Substitutions in a nanobody against an OsmC family peroxiredoxin

Target, the OsmC family peroxiredoxin from Acinetobacter nectaris (possibly one domain of it): MGAAHSACFSMALSLQLGEAGFTADAIDTEAAVTLSKDEKGFFIRQVHLTSHVKVKDLDDETFQKIATATKEGCPVSRLFNAEILLDAKLV

Starting nanobody: QVQLVESGGGLVRTGGSLRLSCAASGSDFVILRHKWYRQAPGLQREWIATIYLNNTVEYASSVEGRFTGSRENEETVYLYLNNLEPEDTAVYYCEVYAAFSEGSYWGQGTQVTVSS

Predicted structure:
Amino acid sequence: MGAAHSACFSMALSLQLGEAGFTADAIDTEAAVTLSKDEKGFFIRQVHLTSHVKVKDLDDETFQKIATATKEGCPVSRLFNAEILLDAKLV
Amino acid sequence: QVQLVESGGGLVRTGGSLRLSCAASGSDFVILRHKWYRQAPGLQREWIATIYLNNTVEYASSVEGRFTGSRENEETVYLYLNNLEPEDTAVYYCEVYAAFSEGSYWGQGTQVTVSS
Repeated sequence: MGAAHSACFSMALSLQLGEAGFTADAIDTEAAVTLSKDEKGFFIRQVHLTSHVKVKDLDDETFQKIATATKEGCPVSRLFNAEILLDAKLV
Repeated sequence: QVQLVESGGGLVRTGGSLRLSCAASGSDFVILRHKWYRQAPGLQREWIATIYLNNTVEYASSVEGRFTGSRENEETVYLYLNNLEPEDTAVYYCEVYAAFSEGSYWGQGTQVTVSS
């Protein structure tokens, strides 16, 4: 699930950046999955996305808006009944 | 929801100029780009310009060199129409795409009429 989520986020972010006129030189996203346990067994409680993005001529304020929209709109993010956190950085 | 208002159309003589504006409003959206289209009576809508969030602008060959797009801010763009000809007579539409919206948003259009 984590690898699918990080891949989905990276692809979705690349597409949204493209709509805005930016082409990322690199998008490197990792997902840290936190499990918890209840009476039915293990479940995913949280996914923490960390994304490092290299892209020319993009200011941080705009980048953060697009990245946050991507966290919320990415199809895999919408599958989870879990908290999703994002730490996105221009490198 | 994004709401769009185009303005600035009007009647102008051949060789004249106009400035069109497109102002988007609404909450909880990130606008990624604006497009300008026009539609003359009886014809299909024609794409004329794309104004990206990074302020680059692409133009259709039919208007390149005469029309100039610019961005005031995330929500508002302009289209400067110069050296207008009667063939530029049309309703001009603004279309925006917001991140992860189900589709794009269109304004009602603004009429541009160029007389001989």

Numbering is sequential along each chain, with no antibody scheme applied. All structures and outcomes here are computed, and real binding may differ.

The site spans two helical stretches of the target, one carrying Ala12, Gln16, Glu19 and Ala20, the other Thr62, Lys65, Ile66, Ala69, Thr70 and Gly73, along with loop residues Gly21, Phe22 and Cys74. The nanobody meets it with all three CDRs, and its framework Glu74 forms a salt bridge with target Lys65. Each design is built on the best so far, the incumbent, and compared with it.

1. Phe100→Tyr makes little difference to the calculation. This CDR3 residue lies against target Ala12, Gln16, Ala69, Thr70 and Gly73, a patch of mostly small side chains. Tyrosine loses Ala12 and keeps the rest, and its hydroxyl finds no hydrogen bond on the target. Phenylalanine stays.

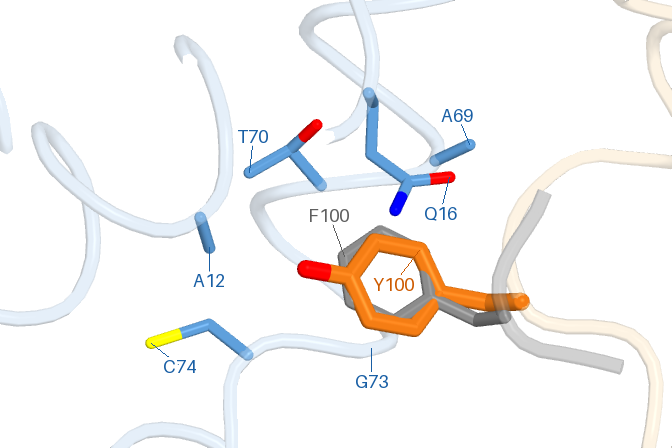
Phe100→Tyr near Ala12, Gln16, Ala69, Thr70 and Gly73, with the old side chain gray, the new one orange and target residues blue. Here and below, any dashes link polar atoms that lie close in one sampled model; the description keeps to bonds found in a majority of the models.

2. Leu32→Tyr is disfavored by the calculation. In CDR1, Leu32 sits between the helices, touching target Gln16, Glu19, Ala20 and Ile66. Tyrosine keeps these neighbors and adds a hydrogen bond to Gln16, so the contacts alone don't explain the result. Perhaps a long, rigid ring fits less comfortably than leucine's branched tip.

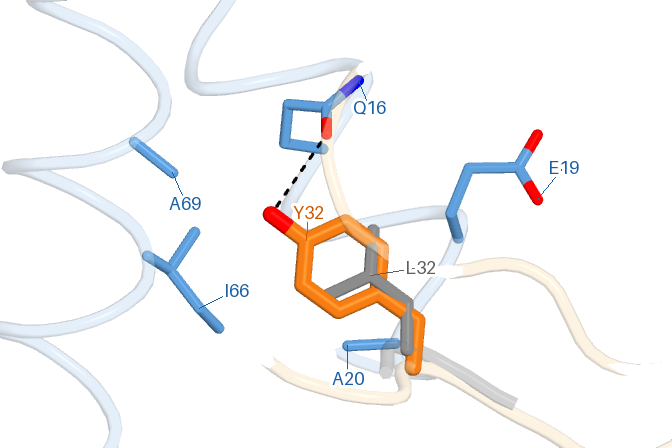
Leu32→Tyr among target Gln16, Glu19, Ala20 and Ile66.

3. With Leu32→Phe, the calculation also prefers the incumbent. The ring touches the same target residues as leucine, and binder Tyr97 gains Gln16, but binder Phe100 loses target Ala69 and Thr70. Since both aromatics fare worse, the ring's size or shape is a likelier problem than tyrosine's hydroxyl.

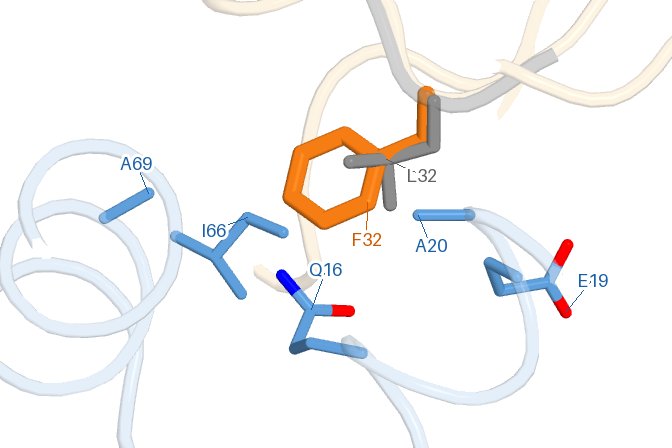
Leu32→Phe with target Gln16, Glu19, Ala20 and Ile66.

4. Tyr52→Phe + Tyr97→Ile comes out about level. Both tyrosines, in CDR2 and CDR3 respectively, rest against target Glu19. Phe52 keeps only target Ala20 and Gly21, and Ile97 has no steady contact. Elsewhere, binder Val30, Arg33 and Leu53 gain contacts while Leu32 and Phe100 shed some, so the changes may offset one another. Neither substitution is kept.

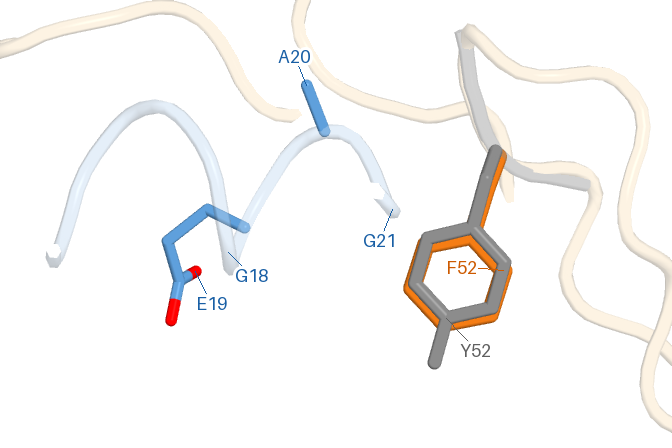
Tyr52→Phe beside target Glu19, Ala20 and Gly21.

5. Asn54→Trp is strongly disfavored. Asn54 in CDR2 makes a backbone-to-backbone hydrogen bond with target Ala20, bonds to the backbone of Gly21, and lies against Gly21 and Phe22. With tryptophan, the model cannot place the nanobody reliably, so there are no new contacts to read. The close backbone approach plausibly leaves too little room for an indole.

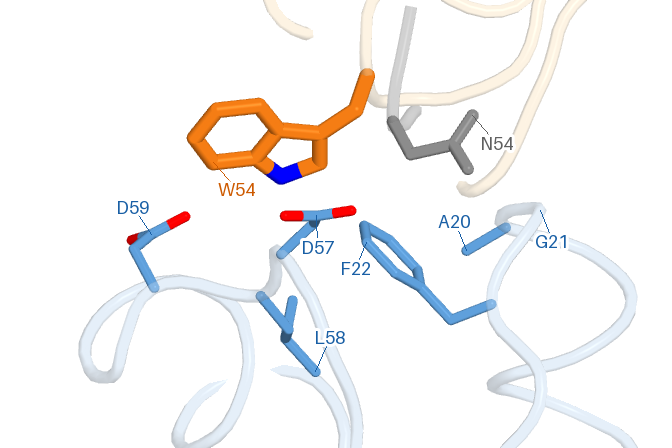
Asn54→Trp near target Ala20, Gly21 and Phe22.

6. The calculation is indifferent to Glu58→Asp. Neither side chain at this CDR2 position stays in touch with the target, and shortening it preserves the charge, so little effect would be expected.

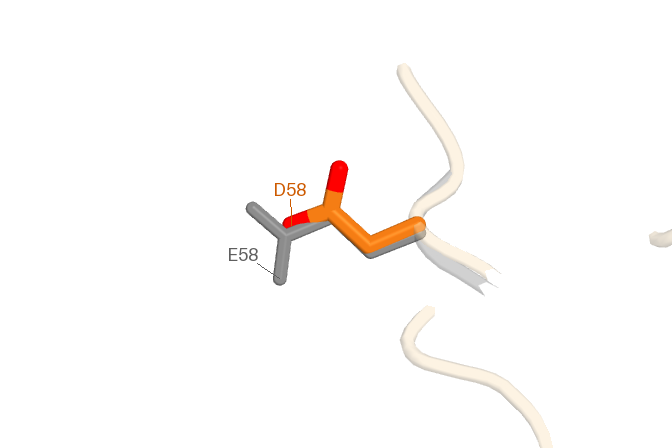
Glu58→Asp, with no target residue close enough to draw.

7. Leu32→Phe + Leu53→Phe is heavily disfavored by the calculation. Leu53 in CDR2 touches target Ala20 and Thr62 and pairs its backbone with that of Ala20, which binder Leu32 also touches. The variant has no dependable docked arrangement. The drop exceeds that for Leu32→Phe alone, suggesting that two rings crowd this part of the helix.

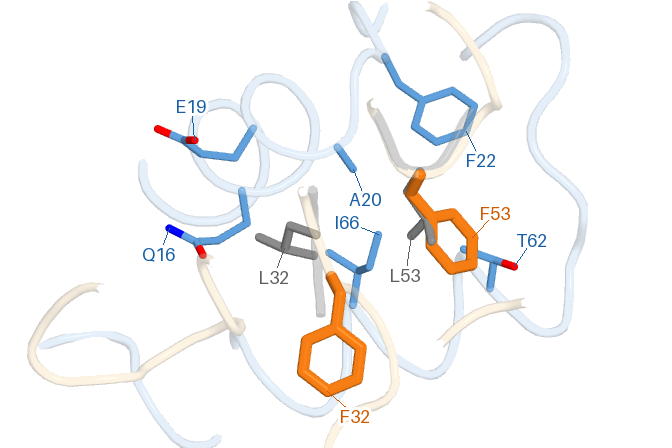
Leu32→Phe + Leu53→Phe laid onto the earlier design's pose, near target Gln16, Glu19, Ala20, Thr62 and Ile66.

8. Leu53→Phe + Phe100→Met is neither favored nor disfavored. Phe53 reproduces leucine's contacts, including the backbone bond, so a ring can be accommodated here in this combination. Met100 loses target Ala69, keeps the rest of its patch and gains a hydrogen bond from its backbone to target Gln16. A tie could hide opposing effects, and the starting sequence remains the incumbent.

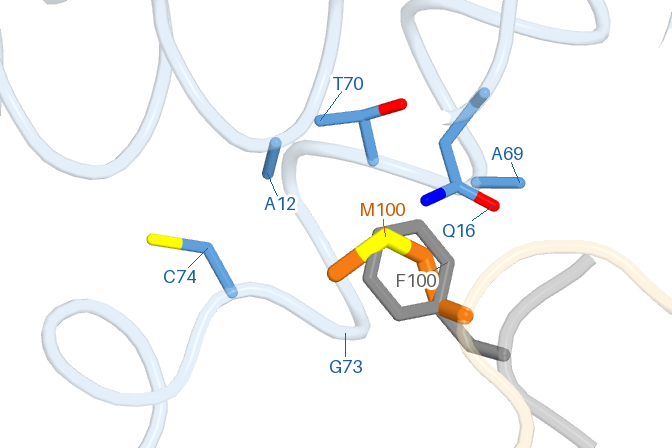
Phe100→Met against target Ala12, Gln16, Thr70 and Gly73.

9. Phe29→Thr + Asn54→Ser is favored by the calculation. In CDR1, Phe29 has no steady target contact, whereas Thr29 touches Ala69, and neighboring Val30 adds target Ile66 to its contact with Lys65. Ser54 keeps asparagine's hydrogen bonds and packing along target Ala20, Gly21 and Phe22. Smaller side chains may let the loops settle closer, but the credit cannot be divided between them. Both are carried forward in the new incumbent.

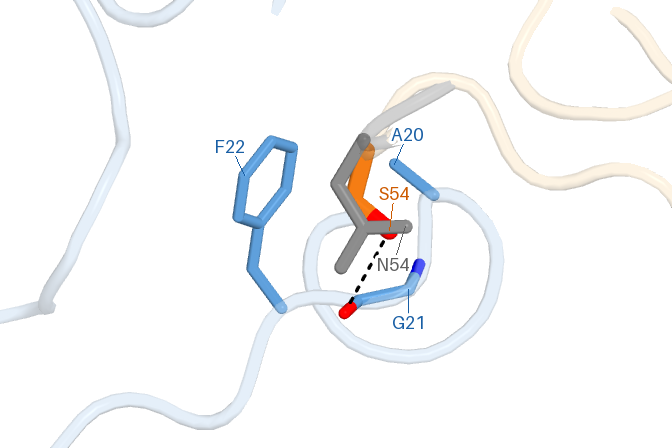
Asn54→Ser alongside target Ala20, Gly21 and Phe22.

10. Arg33→Lys leaves the outcome essentially unchanged. Either positive side chain at this CDR1 position forms a salt bridge with target Glu19. Binder Thr29, Leu32 and Phe100 lose contact with target Ala69, Gln16 and Ala12 respectively, without evident cost. Arginine stays.

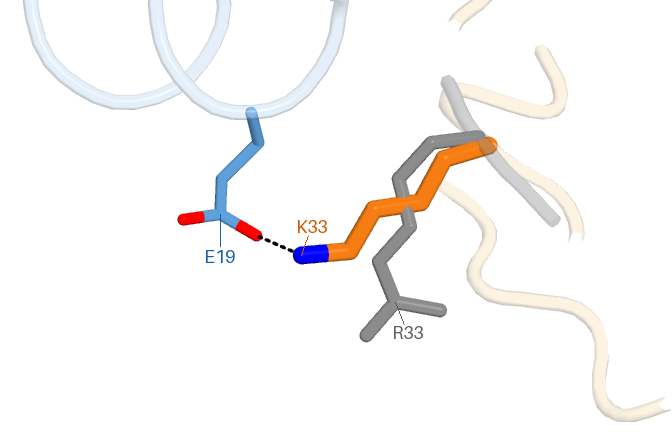
Arg33→Lys facing target Glu19.

11. For Tyr97→Lys, the calculation shows no real preference. Tyrosine rests on target Glu19, and a lysine might be expected to pair with that acid, but it only grazes it. Binder Leu32 also loses target Gln16 and Ile66. A nearby opposite charge evidently does not guarantee a salt bridge.

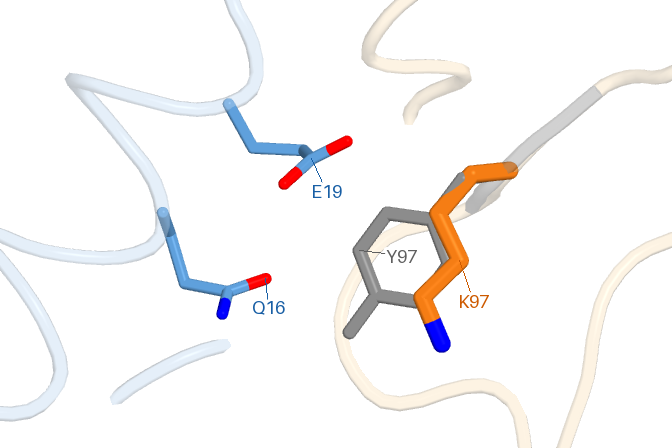
Tyr97→Lys near target Gln16 and Glu19.

12. Leu53→Tyr + Phe100→Trp is disfavored by a wide margin. Tyr53 keeps leucine's contacts, reaches target Phe22 and hydrogen-bonds to Thr62. In this incumbent, Phe100 also touches target Cys74 and bonds through its backbone to Gln16; tryptophan retains all of that and extends to Pro75. Binder Tyr97 gains a bond to Gln16, while Thr29 loses target Ala69. These mostly added contacts don't explain the drop. Excess bulk is a possibility, though neither substitution can be singled out.

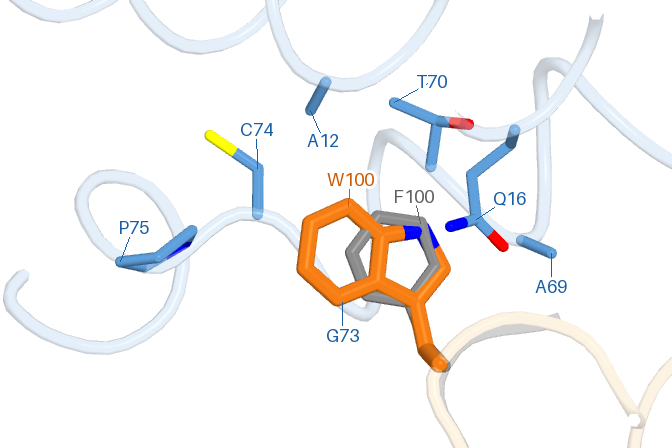
Phe100→Trp near target Ala12, Gln16, Ala69, Gly73, Cys74 and Pro75.

13. The calculation favors Phe100→Met on its own. Methionine gives up target Cys74 but holds Ala12, Gln16, Ala69, Thr70 and Gly73, plus the backbone bond to Gln16. Binder Tyr97 now hydrogen-bonds to Gln16 too. A flexible, unbranched hydrophobic chain may follow this surface better than a ring. Design 8 differed at positions 29, 53 and 54, any of which could account for its tie. Met100 joins the incumbent.

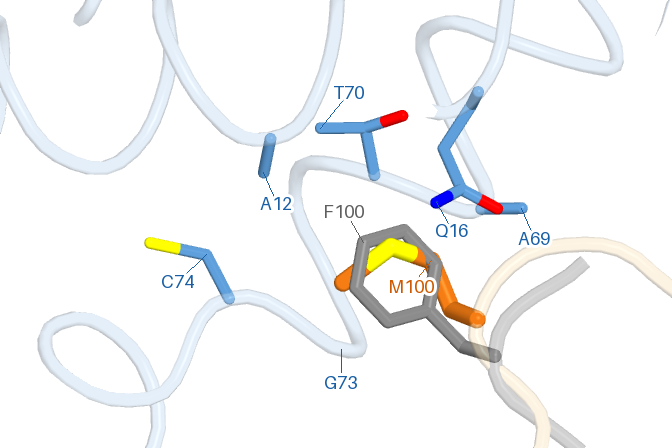
Phe100→Met over target Ala12, Gln16, Ala69, Thr70 and Gly73.

14. Tyr97→Phe ends in a near tie. Removing the hydroxyl removes the hydrogen bond to target Gln16, while the ring still rests on Glu19. That bond therefore seems to contribute little, and it is unlikely to explain the gain from Met100.

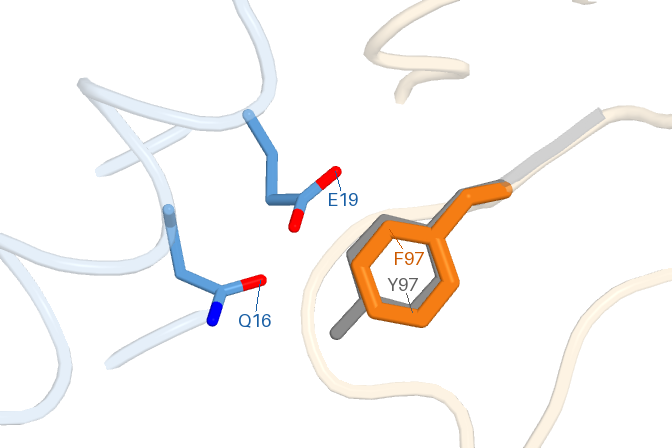
Tyr97→Phe next to target Gln16 and Glu19.

15. Arg33→His is about neutral in the calculation. The salt bridge to target Glu19 gives way to packing and hydrogen bonds with both its side chain and its backbone. A polar partner appears sufficient here without a full positive charge, but arginine is retained.

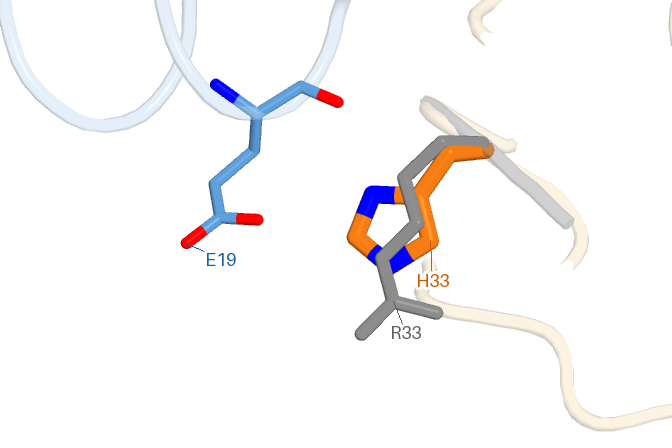
Arg33→His beside target Glu19.

16. Tyr52→Lys changes little. Lysine keeps target Ala20 and Gly21, probably through its hydrocarbon stem, but loses contact with Glu19 despite their opposite charges. The position does not seem to need an aromatic ring, though tyrosine stays.

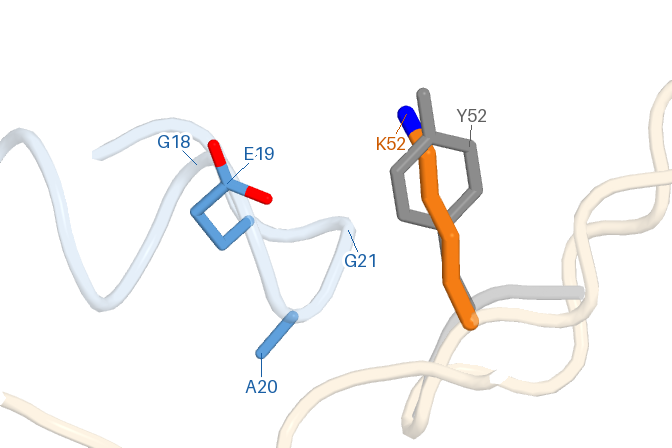
Tyr52→Lys near target Glu19, Ala20 and Gly21.

17. Thr56→Val draws no preference either way. Both residues merely brush target Gly21 from the edge of CDR2, so exchanging a hydroxyl for a methyl probably has little to act on.

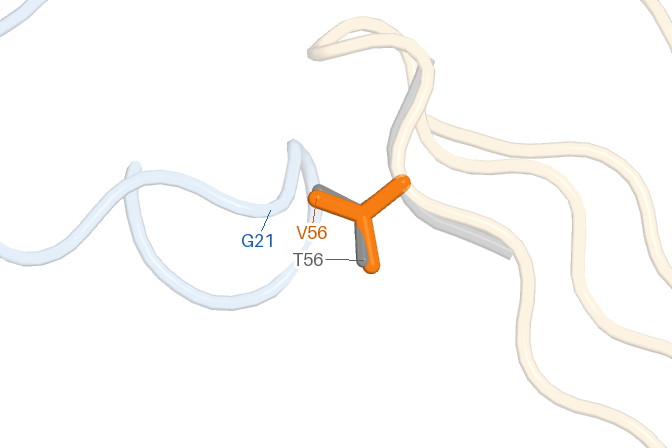
Thr56→Val near target Gly21.

18. Leu32→Phe + Leu53→Glu is sharply disfavored by the calculation. The leucines cover target Ala20 and reach Ile66 and Thr62 respectively, while the variant yields no trustworthy complex. Phe32 was already unfavorable alone in the starting sequence. Placing an acid against a largely nonpolar spot may add a desolvation cost, but its share is not isolated.

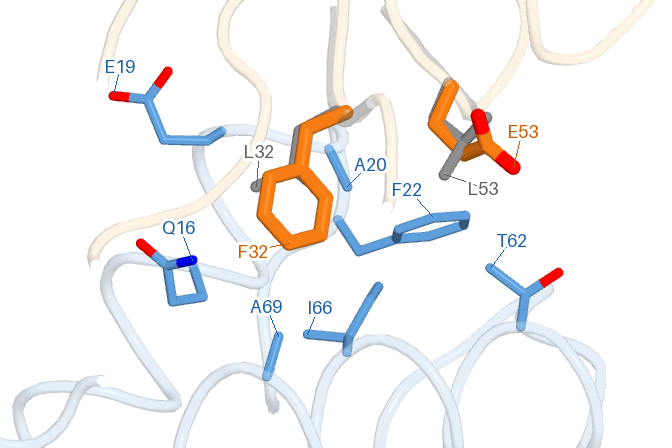
Leu32→Phe + Leu53→Glu near target Gln16, Glu19, Ala20, Phe22, Thr62 and Ile66.

The best overall is design 13, which carries Phe29→Thr + Asn54→Ser + Phe100→Met. The calculation favors it strongly over the start, with moderate confidence in the predicted interface.

Final nanobody: QVQLVESGGGLVRTGGSLRLSCAASGSDTVILRHKWYRQAPGLQREWIATIYLSNTVEYASSVEGRFTGSRENEETVYLYLNNLEPEDTAVYYCEVYAAMSEGSYWGQGTQVTVSS

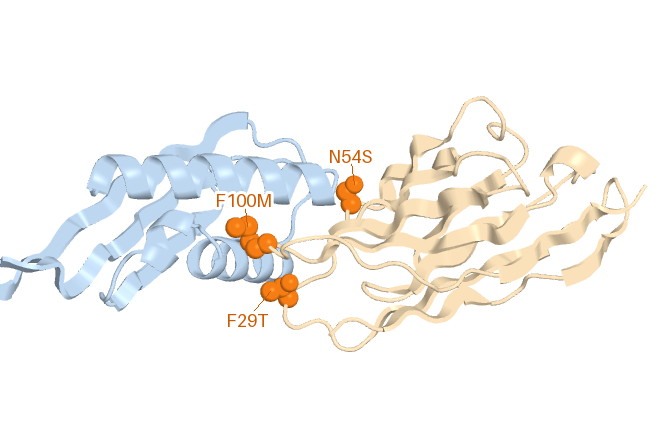
The final complex, with the target pale blue, the nanobody pale orange and the side chains that differ from the start as orange spheres.

For this target, the predictions favor modest side chains that fit closely. On the nanobody, that means leucine at 32 between the helices and flexible, hydrophobic methionine at 100 over target Ala12, Ala69, Thr70 and Gly73. Leu53 and a small polar residue at 54 maintain backbone pairing with target Ala20, and Ser54 is favored together with Thr29. Position 33 suits a charged or hydrogen-bonding partner for target Glu19. Binder Val30 and Glu74 contact target Lys65 but were never varied, while positions 52, 56, 58 and 97 tolerate the replacements tried.

The predictions argue against aromatic rings at 32, tryptophan at 54, Tyr53 combined with Trp100, and Phe32 combined with Phe53 or Glu53. Extra contacts or hydrogen bonds alone are a poor guide to predicted binding at this site.